The target was the RNA-binding protein Hfq.

Target sequence: MSNKGQLLQDPFLNALRKEHVPVSIYLVNGIKLQGNIESFDQYVVLLRNTVTQMVYKHAISTVVPARPVNFHPDAEASS

Starting antibody Fv, numbered sequentially along each chain: VH: QITLKESGPTLVKPTQTLTLTCTFSGFSVSEPGVMVSWIRQPPGKALEWLAIITYNDLKANNPSLKSRLTVTKDTSKNQVVLTMTNMDPVDTATYYCARMEPPFLAFYWGQGTLVTVSS VL: DIQMTQSPSSLSTSVGDRVTITCRASQGIGNKLAWYQQKPGKAPKLLIYEASKLQSGVASRFSGSGSGTDFTFTISSLQPEDVATYFCQQHLVVPPTFGQGTKLEIK

All structures and binding effects described here were predicted by computation, and none was measured in a laboratory.

The first mutant combined light-chain p.Val93Ile and p.Val94Ala in CDR-L3, and it scored far above the start. The starting antibody could not be placed reliably on Hfq, but now Ile93 rested against Hfq Val55 and Ala94 made a backbone-to-backbone hydrogen bond with Hfq Met54. Such bonds are a natural way to grip a strand, although neither substitution could be credited alone. Both were carried forward.

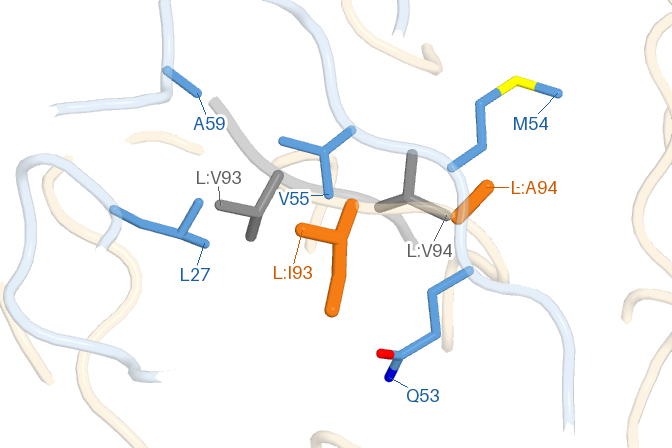
Light-chain p.Val93Ile and p.Val94Ala near Hfq Gln53, Met54 and Val55, with old side chains gray, new ones orange and target residues blue. Only one of the repeated predictions is pictured each time, with dashes for its possible hydrogen bonds; the text counts only contacts that most of the models share.

Heavy-chain p.Tyr55His, in CDR-H2, scored level with the best design so far and was not kept. Either ring lay against Hfq Tyr43, suggesting that a smaller, more polar aromatic could do the same job. A few contacts came and went elsewhere without changing the balance.

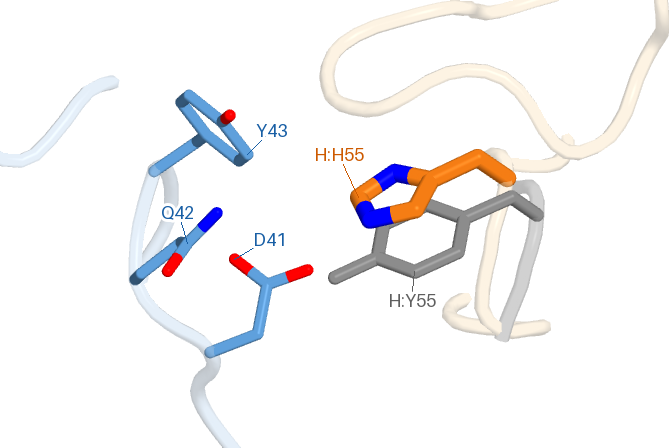
Heavy-chain p.Tyr55His beside Hfq Asp41, Gln42 and Tyr43.

Next door, heavy-chain p.Asn56Ser was predicted to stabilize the complex. Serine preserved the hydrogen bond that asparagine had made to Hfq Asp41, while heavy-chain Pro32, Met35 and Tyr55 gained contacts with Hfq Tyr43, Val44 and Asp41, respectively. The shorter donor may have let its neighbors settle closer to the target. This mutant became the best design so far.

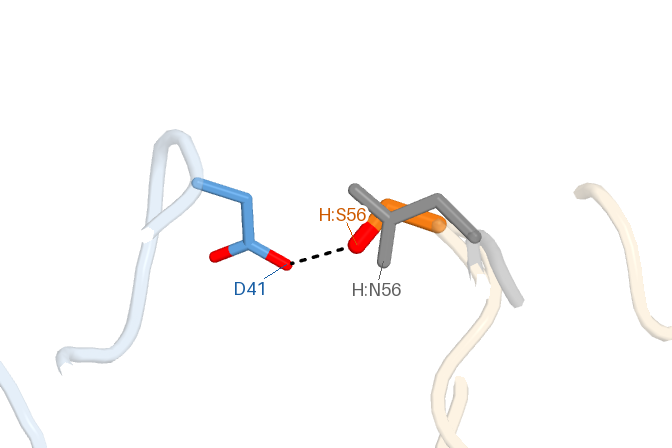
Heavy-chain p.Asn56Ser next to Hfq Asp41.

With heavy-chain p.Met35Arg, in CDR-H1, the modelled interaction got much weaker. Methionine had nestled among Hfq Val44, Met54 and Tyr56, whereas arginine only grazed Hfq Tyr43. Other contacts also disappeared, including that of heavy-chain Phe104 with Hfq Val55. In this setting, a charged side chain seemed a poor match for a largely nonpolar patch, and methionine stayed.

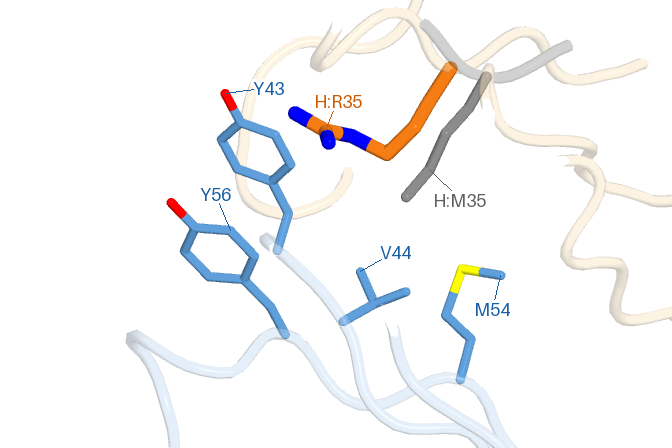
Heavy-chain p.Met35Arg with Hfq Tyr43, Val44, Met54 and Tyr56.

Pairing light-chain p.Ile29Phe in CDR-L1 with p.Ile93Val left the score essentially unchanged. Position 29 remained at the fringe, brushing Hfq Asn29 and now Ile31, and valine at 93 met Hfq Val55 just as isoleucine had. Either branched hydrophobic residue appeared adequate there in this background. Neither substitution was retained.

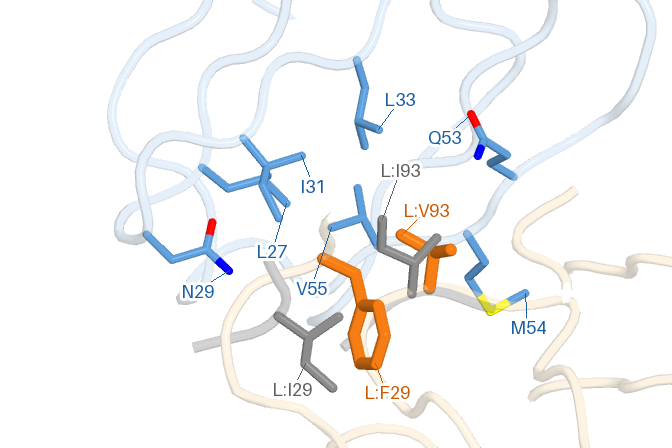
Light-chain p.Ile29Phe and p.Ile93Val near Hfq Asn29, Ile31 and Val55.

Heavy-chain p.Leu58Phe, in CDR-H2, was far inferior by the score. Leucine had sat against Hfq Phe40, Asp41 and Leu46, and phenylalanine kept those partners while also reaching Ser39 and Val44. The contacts alone did not explain the drop, though a large, rigid ring may have fitted the site awkwardly.

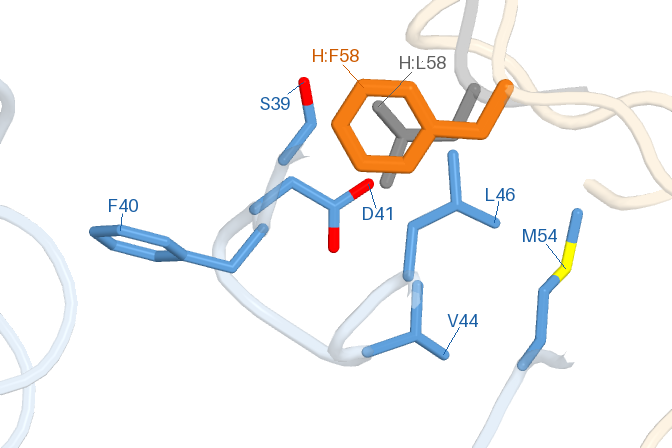
Heavy-chain p.Leu58Phe among Hfq Ser39, Phe40, Asp41, Val44 and Leu46.

At the same position, heavy-chain p.Leu58Trp scored far below the best design so far. Where leucine had held a defined place by Hfq Phe40, Asp41 and Leu46, this mutant had no dependable binding arrangement, so its contacts could not be read. Together with phenylalanine, it suggested that the site had little room for bulky aromatics.

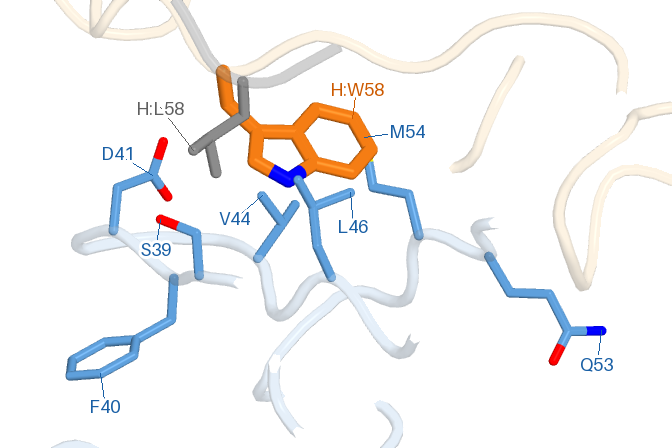
Heavy-chain p.Leu58Trp laid onto the earlier design's pose, near Hfq Phe40, Asp41 and Leu46.

The heavy-chain pair p.Pro32Leu and p.Ser56Asp was predicted to destabilize the complex severely. In CDR-H1, leucine maintained proline's contact with Hfq Tyr43. Aspartate at 56, however, gave up the hydrogen bond to Hfq Asp41 and set one negative charge beside another. Repulsion was the likelier cause, although the two substitutions were not tested separately.

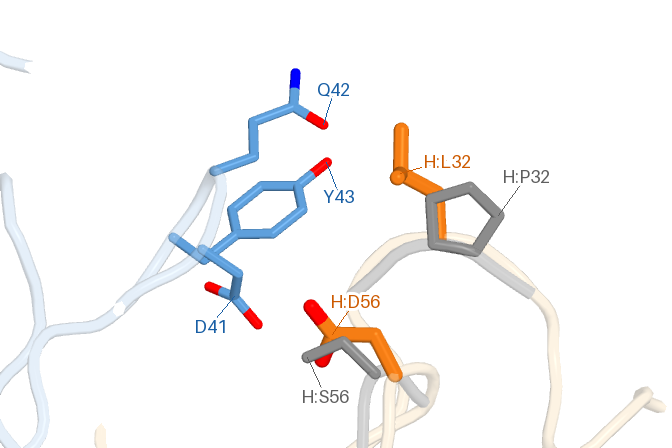
Heavy-chain p.Pro32Leu and p.Ser56Asp beside Hfq Asp41, Gln42 and Tyr43.

Light-chain p.Gly30Ser with p.Ala94Val scored neither clearly above nor below the best design so far. Position 30, in CDR-L1, traded a glancing contact with Hfq Asn29 for one with Val28. Val94 leaned on Hfq Met54 and Tyr56 but lacked alanine's backbone hydrogen bond. The antibody also shifted, gaining heavy-chain hydrogen bonds to Hfq Asp41 and Gln42 while losing some heavy-chain Met35 packing. Gains and losses apparently cancelled, and the pair was set aside.

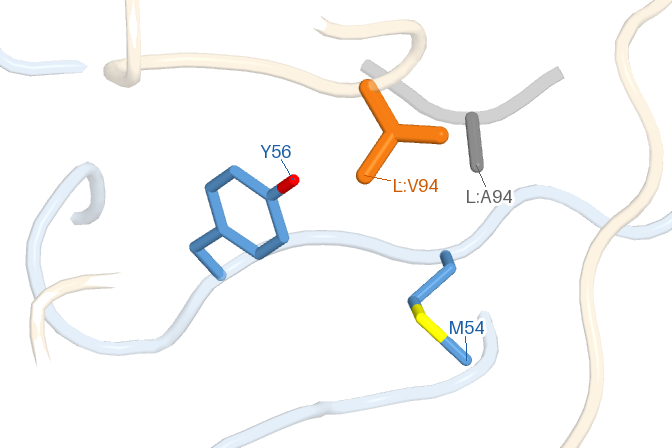
Light-chain p.Ala94Val with Hfq Met54 and Tyr56.

When heavy-chain p.Ser56Tyr was combined with light-chain p.Leu92His, the modelled interaction became far weaker. Serine had been hydrogen-bonded to Hfq Asp41, and the CDR-L3 leucine had touched Hfq Leu27 and Ile31, but the mutant could not be positioned with any certainty. Crowding at 56, a polar ring facing nonpolar residues at 92, or both could have been responsible.

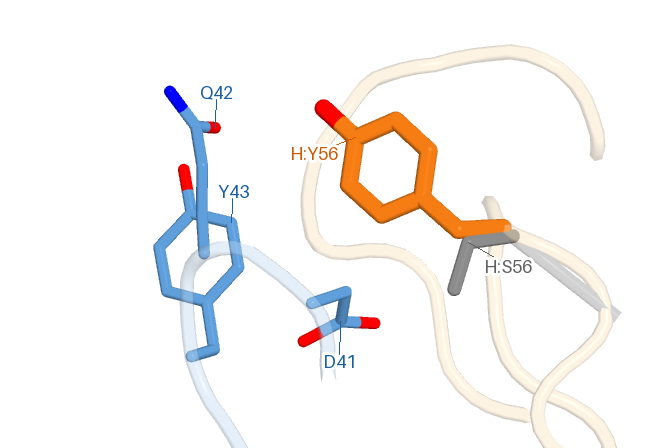
Heavy-chain p.Ser56Tyr superimposed on the earlier design's pose, near Hfq Asp41, Gln42 and Tyr43.

In CDR-H3, heavy-chain p.Pro102Tyr plus p.Pro103Met was inferior by the score. Both prolines had lain against Hfq Tyr56. Met103 still did, but Tyr102 found no lasting partner, and light-chain Leu92 lost Hfq Ile31. Prolines stack well on aromatic rings and stiffen loops, so replacing both at once may have loosened this one.

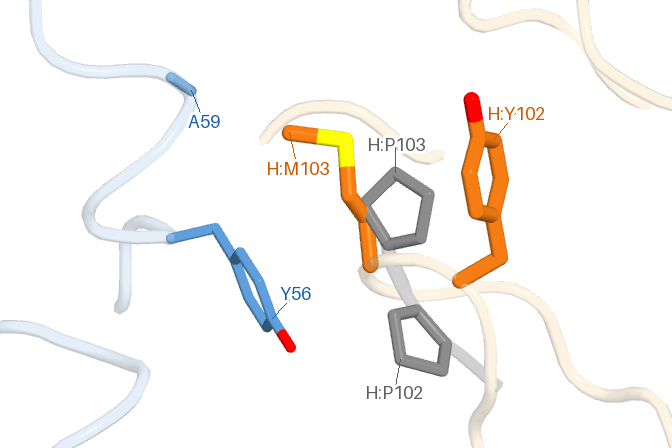
Heavy-chain p.Pro102Tyr and p.Pro103Met near Hfq Tyr56 and Ala59.

Heavy-chain p.Met35Arg then appeared alongside light-chain p.Ala94Val, and this mutant roughly tied with the best design so far. Arginine only skimmed Hfq Tyr43, Val44 and Tyr56, while Val94 kept the backbone bond to Hfq Met54 and added packing against it. Since arginine alone had been so costly, valine apparently compensated, perhaps by covering the Hfq methionine from another side. The pair was not adopted.

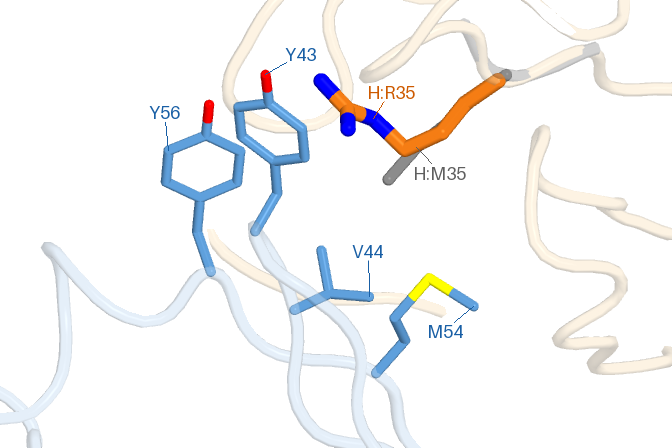
Heavy-chain p.Met35Arg near Hfq Tyr43, Val44, Met54 and Tyr56.

The modelled interaction held steady with heavy-chain p.Lys59Gln, in CDR-H2, and light-chain p.Ile29Ser. Lysine had only brushed Hfq Leu46 and Thr52, and glutamine did likewise, adding a faint touch on Met54. Serine, like isoleucine, hardly reached Hfq Asn29. Both positions seemed too peripheral to matter much, and the best design so far stood.

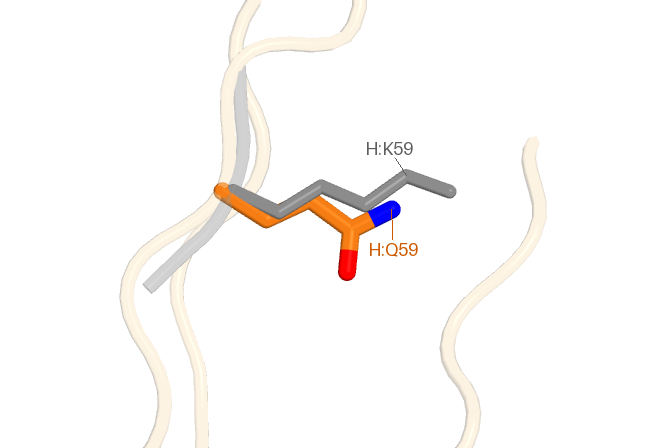
Heavy-chain p.Lys59Gln, with no Hfq residue close enough to be drawn.

A mutant carrying heavy-chain p.Phe104Ile and light-chain p.Pro95Thr scored below the best design so far. The CDR-H3 phenylalanine had spanned Hfq Met54, Val55 and Tyr56, but isoleucine made no consistent contact. The CDR-L3 proline had only a marginal contact with Hfq Thr52 to lose. That made the missing aromatic ring the more plausible cause, although its effect was not isolated.

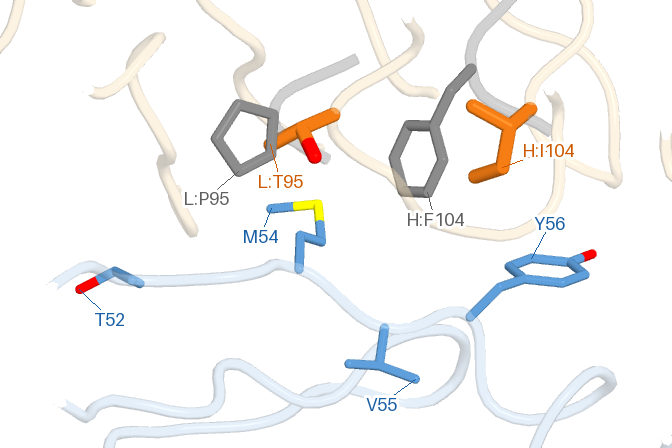
Heavy-chain p.Phe104Ile and light-chain p.Pro95Thr along Hfq Thr52, Met54, Val55 and Tyr56.

Light-chain p.Ala94Val together with p.Pro96Val, both in CDR-L3, was superior by the score. Val94 retained the backbone hydrogen bond and also pressed against Hfq Met54, although light-chain Leu92 lost Hfq Ile31. Neither proline nor valine at 96 steadily engaged the target, so any contribution there was probably indirect, perhaps through loop shape. Both substitutions were carried forward.

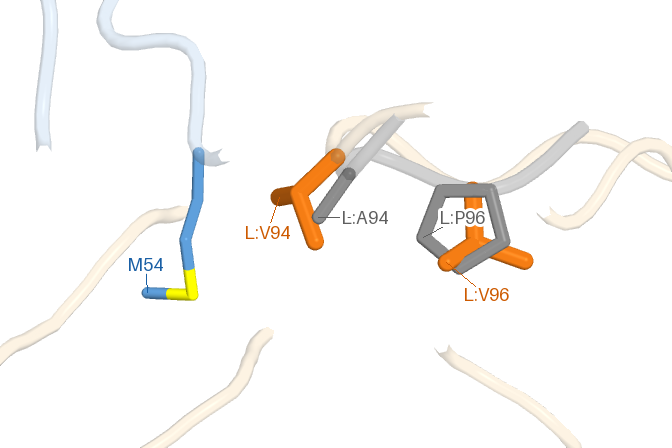
Light-chain p.Ala94Val and p.Pro96Val with Hfq Met54.

On that background, heavy-chain p.Leu58Ile with p.Pro102Lys made no real difference to the score and was not kept. Isoleucine held leucine's contacts and added Hfq Ser39 and Val44, as phenylalanine had, suggesting that shape mattered more than reach at 58. Lys102 lost proline's contact with Hfq Tyr56, and heavy-chain Met35 came away from its patch. The contacts did not reveal why those losses were tolerated.

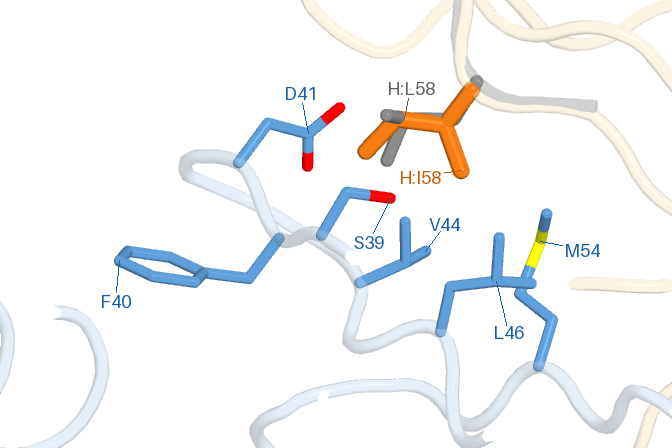
Heavy-chain p.Leu58Ile among Hfq Ser39, Phe40, Asp41, Val44 and Leu46.

The best design overall was the mutant that introduced light-chain p.Ala94Val and p.Pro96Val. It scored far above the start and had a confidently predicted interface. Its net substitutions were heavy-chain p.Asn56Ser and light-chain p.Val93Ile and p.Pro96Val, since light-chain position 94 had returned to valine.

Final design: VH: QITLKESGPTLVKPTQTLTLTCTFSGFSVSEPGVMVSWIRQPPGKALEWLAIITYSDLKANNPSLKSRLTVTKDTSKNQVVLTMTNMDPVDTATYYCARMEPPFLAFYWGQGTLVTVSS VL: DIQMTQSPSSLSTSVGDRVTITCRASQGIGNKLAWYQQKPGKAPKLLIYEASKLQSGVASRFSGSGSGTDFTFTISSLQPEDVATYFCQQHLIVPVTFGQGTKLEIK

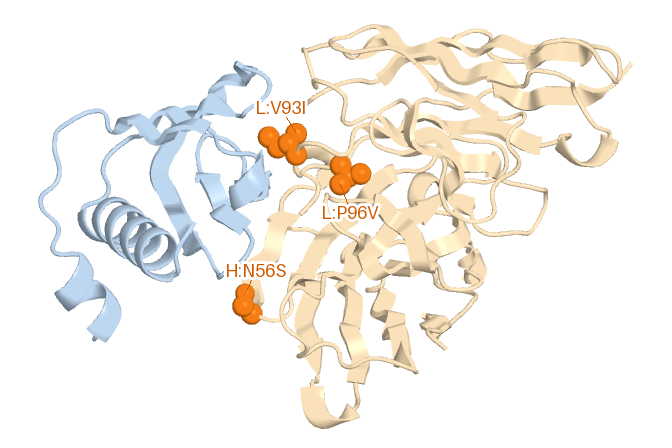
The whole final complex, with Hfq pale blue, the antibody pale orange and side chains that differ from the start as orange spheres.

Taken together, the predictions favored a binder that covered the Hfq strand around Met54, Val55 and Tyr56 with nonpolar side chains and hydrogen-bonded to its backbone. Light-chain Ile93 and Val94 supplied compact hydrophobic groups, with Val94 making the backbone bond. The heavy chain added the aromatic Phe104, the flexible Met35, and Pro102 and Pro103 against Hfq Tyr56. Preferences here depended on context: valine at light-chain 94 belonged to both the start and the best design.

Around Hfq Asp41, the predictions favored a small, neutral hydrogen-bond donor at heavy-chain 56, with serine ahead of asparagine. Tyrosine or histidine served at heavy-chain 55 against Hfq Tyr43, and heavy-chain 58 did best with an aliphatic residue, leucine or possibly isoleucine, against Hfq Phe40 and Leu46.

The clearest things to avoid were large aromatics at heavy-chain 58, and arginine at heavy-chain 35 without valine at light-chain 94. Paired substitutions also argued, less directly, against an acidic or bulky residue at heavy-chain 56, against removing the ring of heavy-chain Phe104, and against replacing both CDR-H3 prolines. Touching more of Hfq did not by itself make the modelled interaction stronger.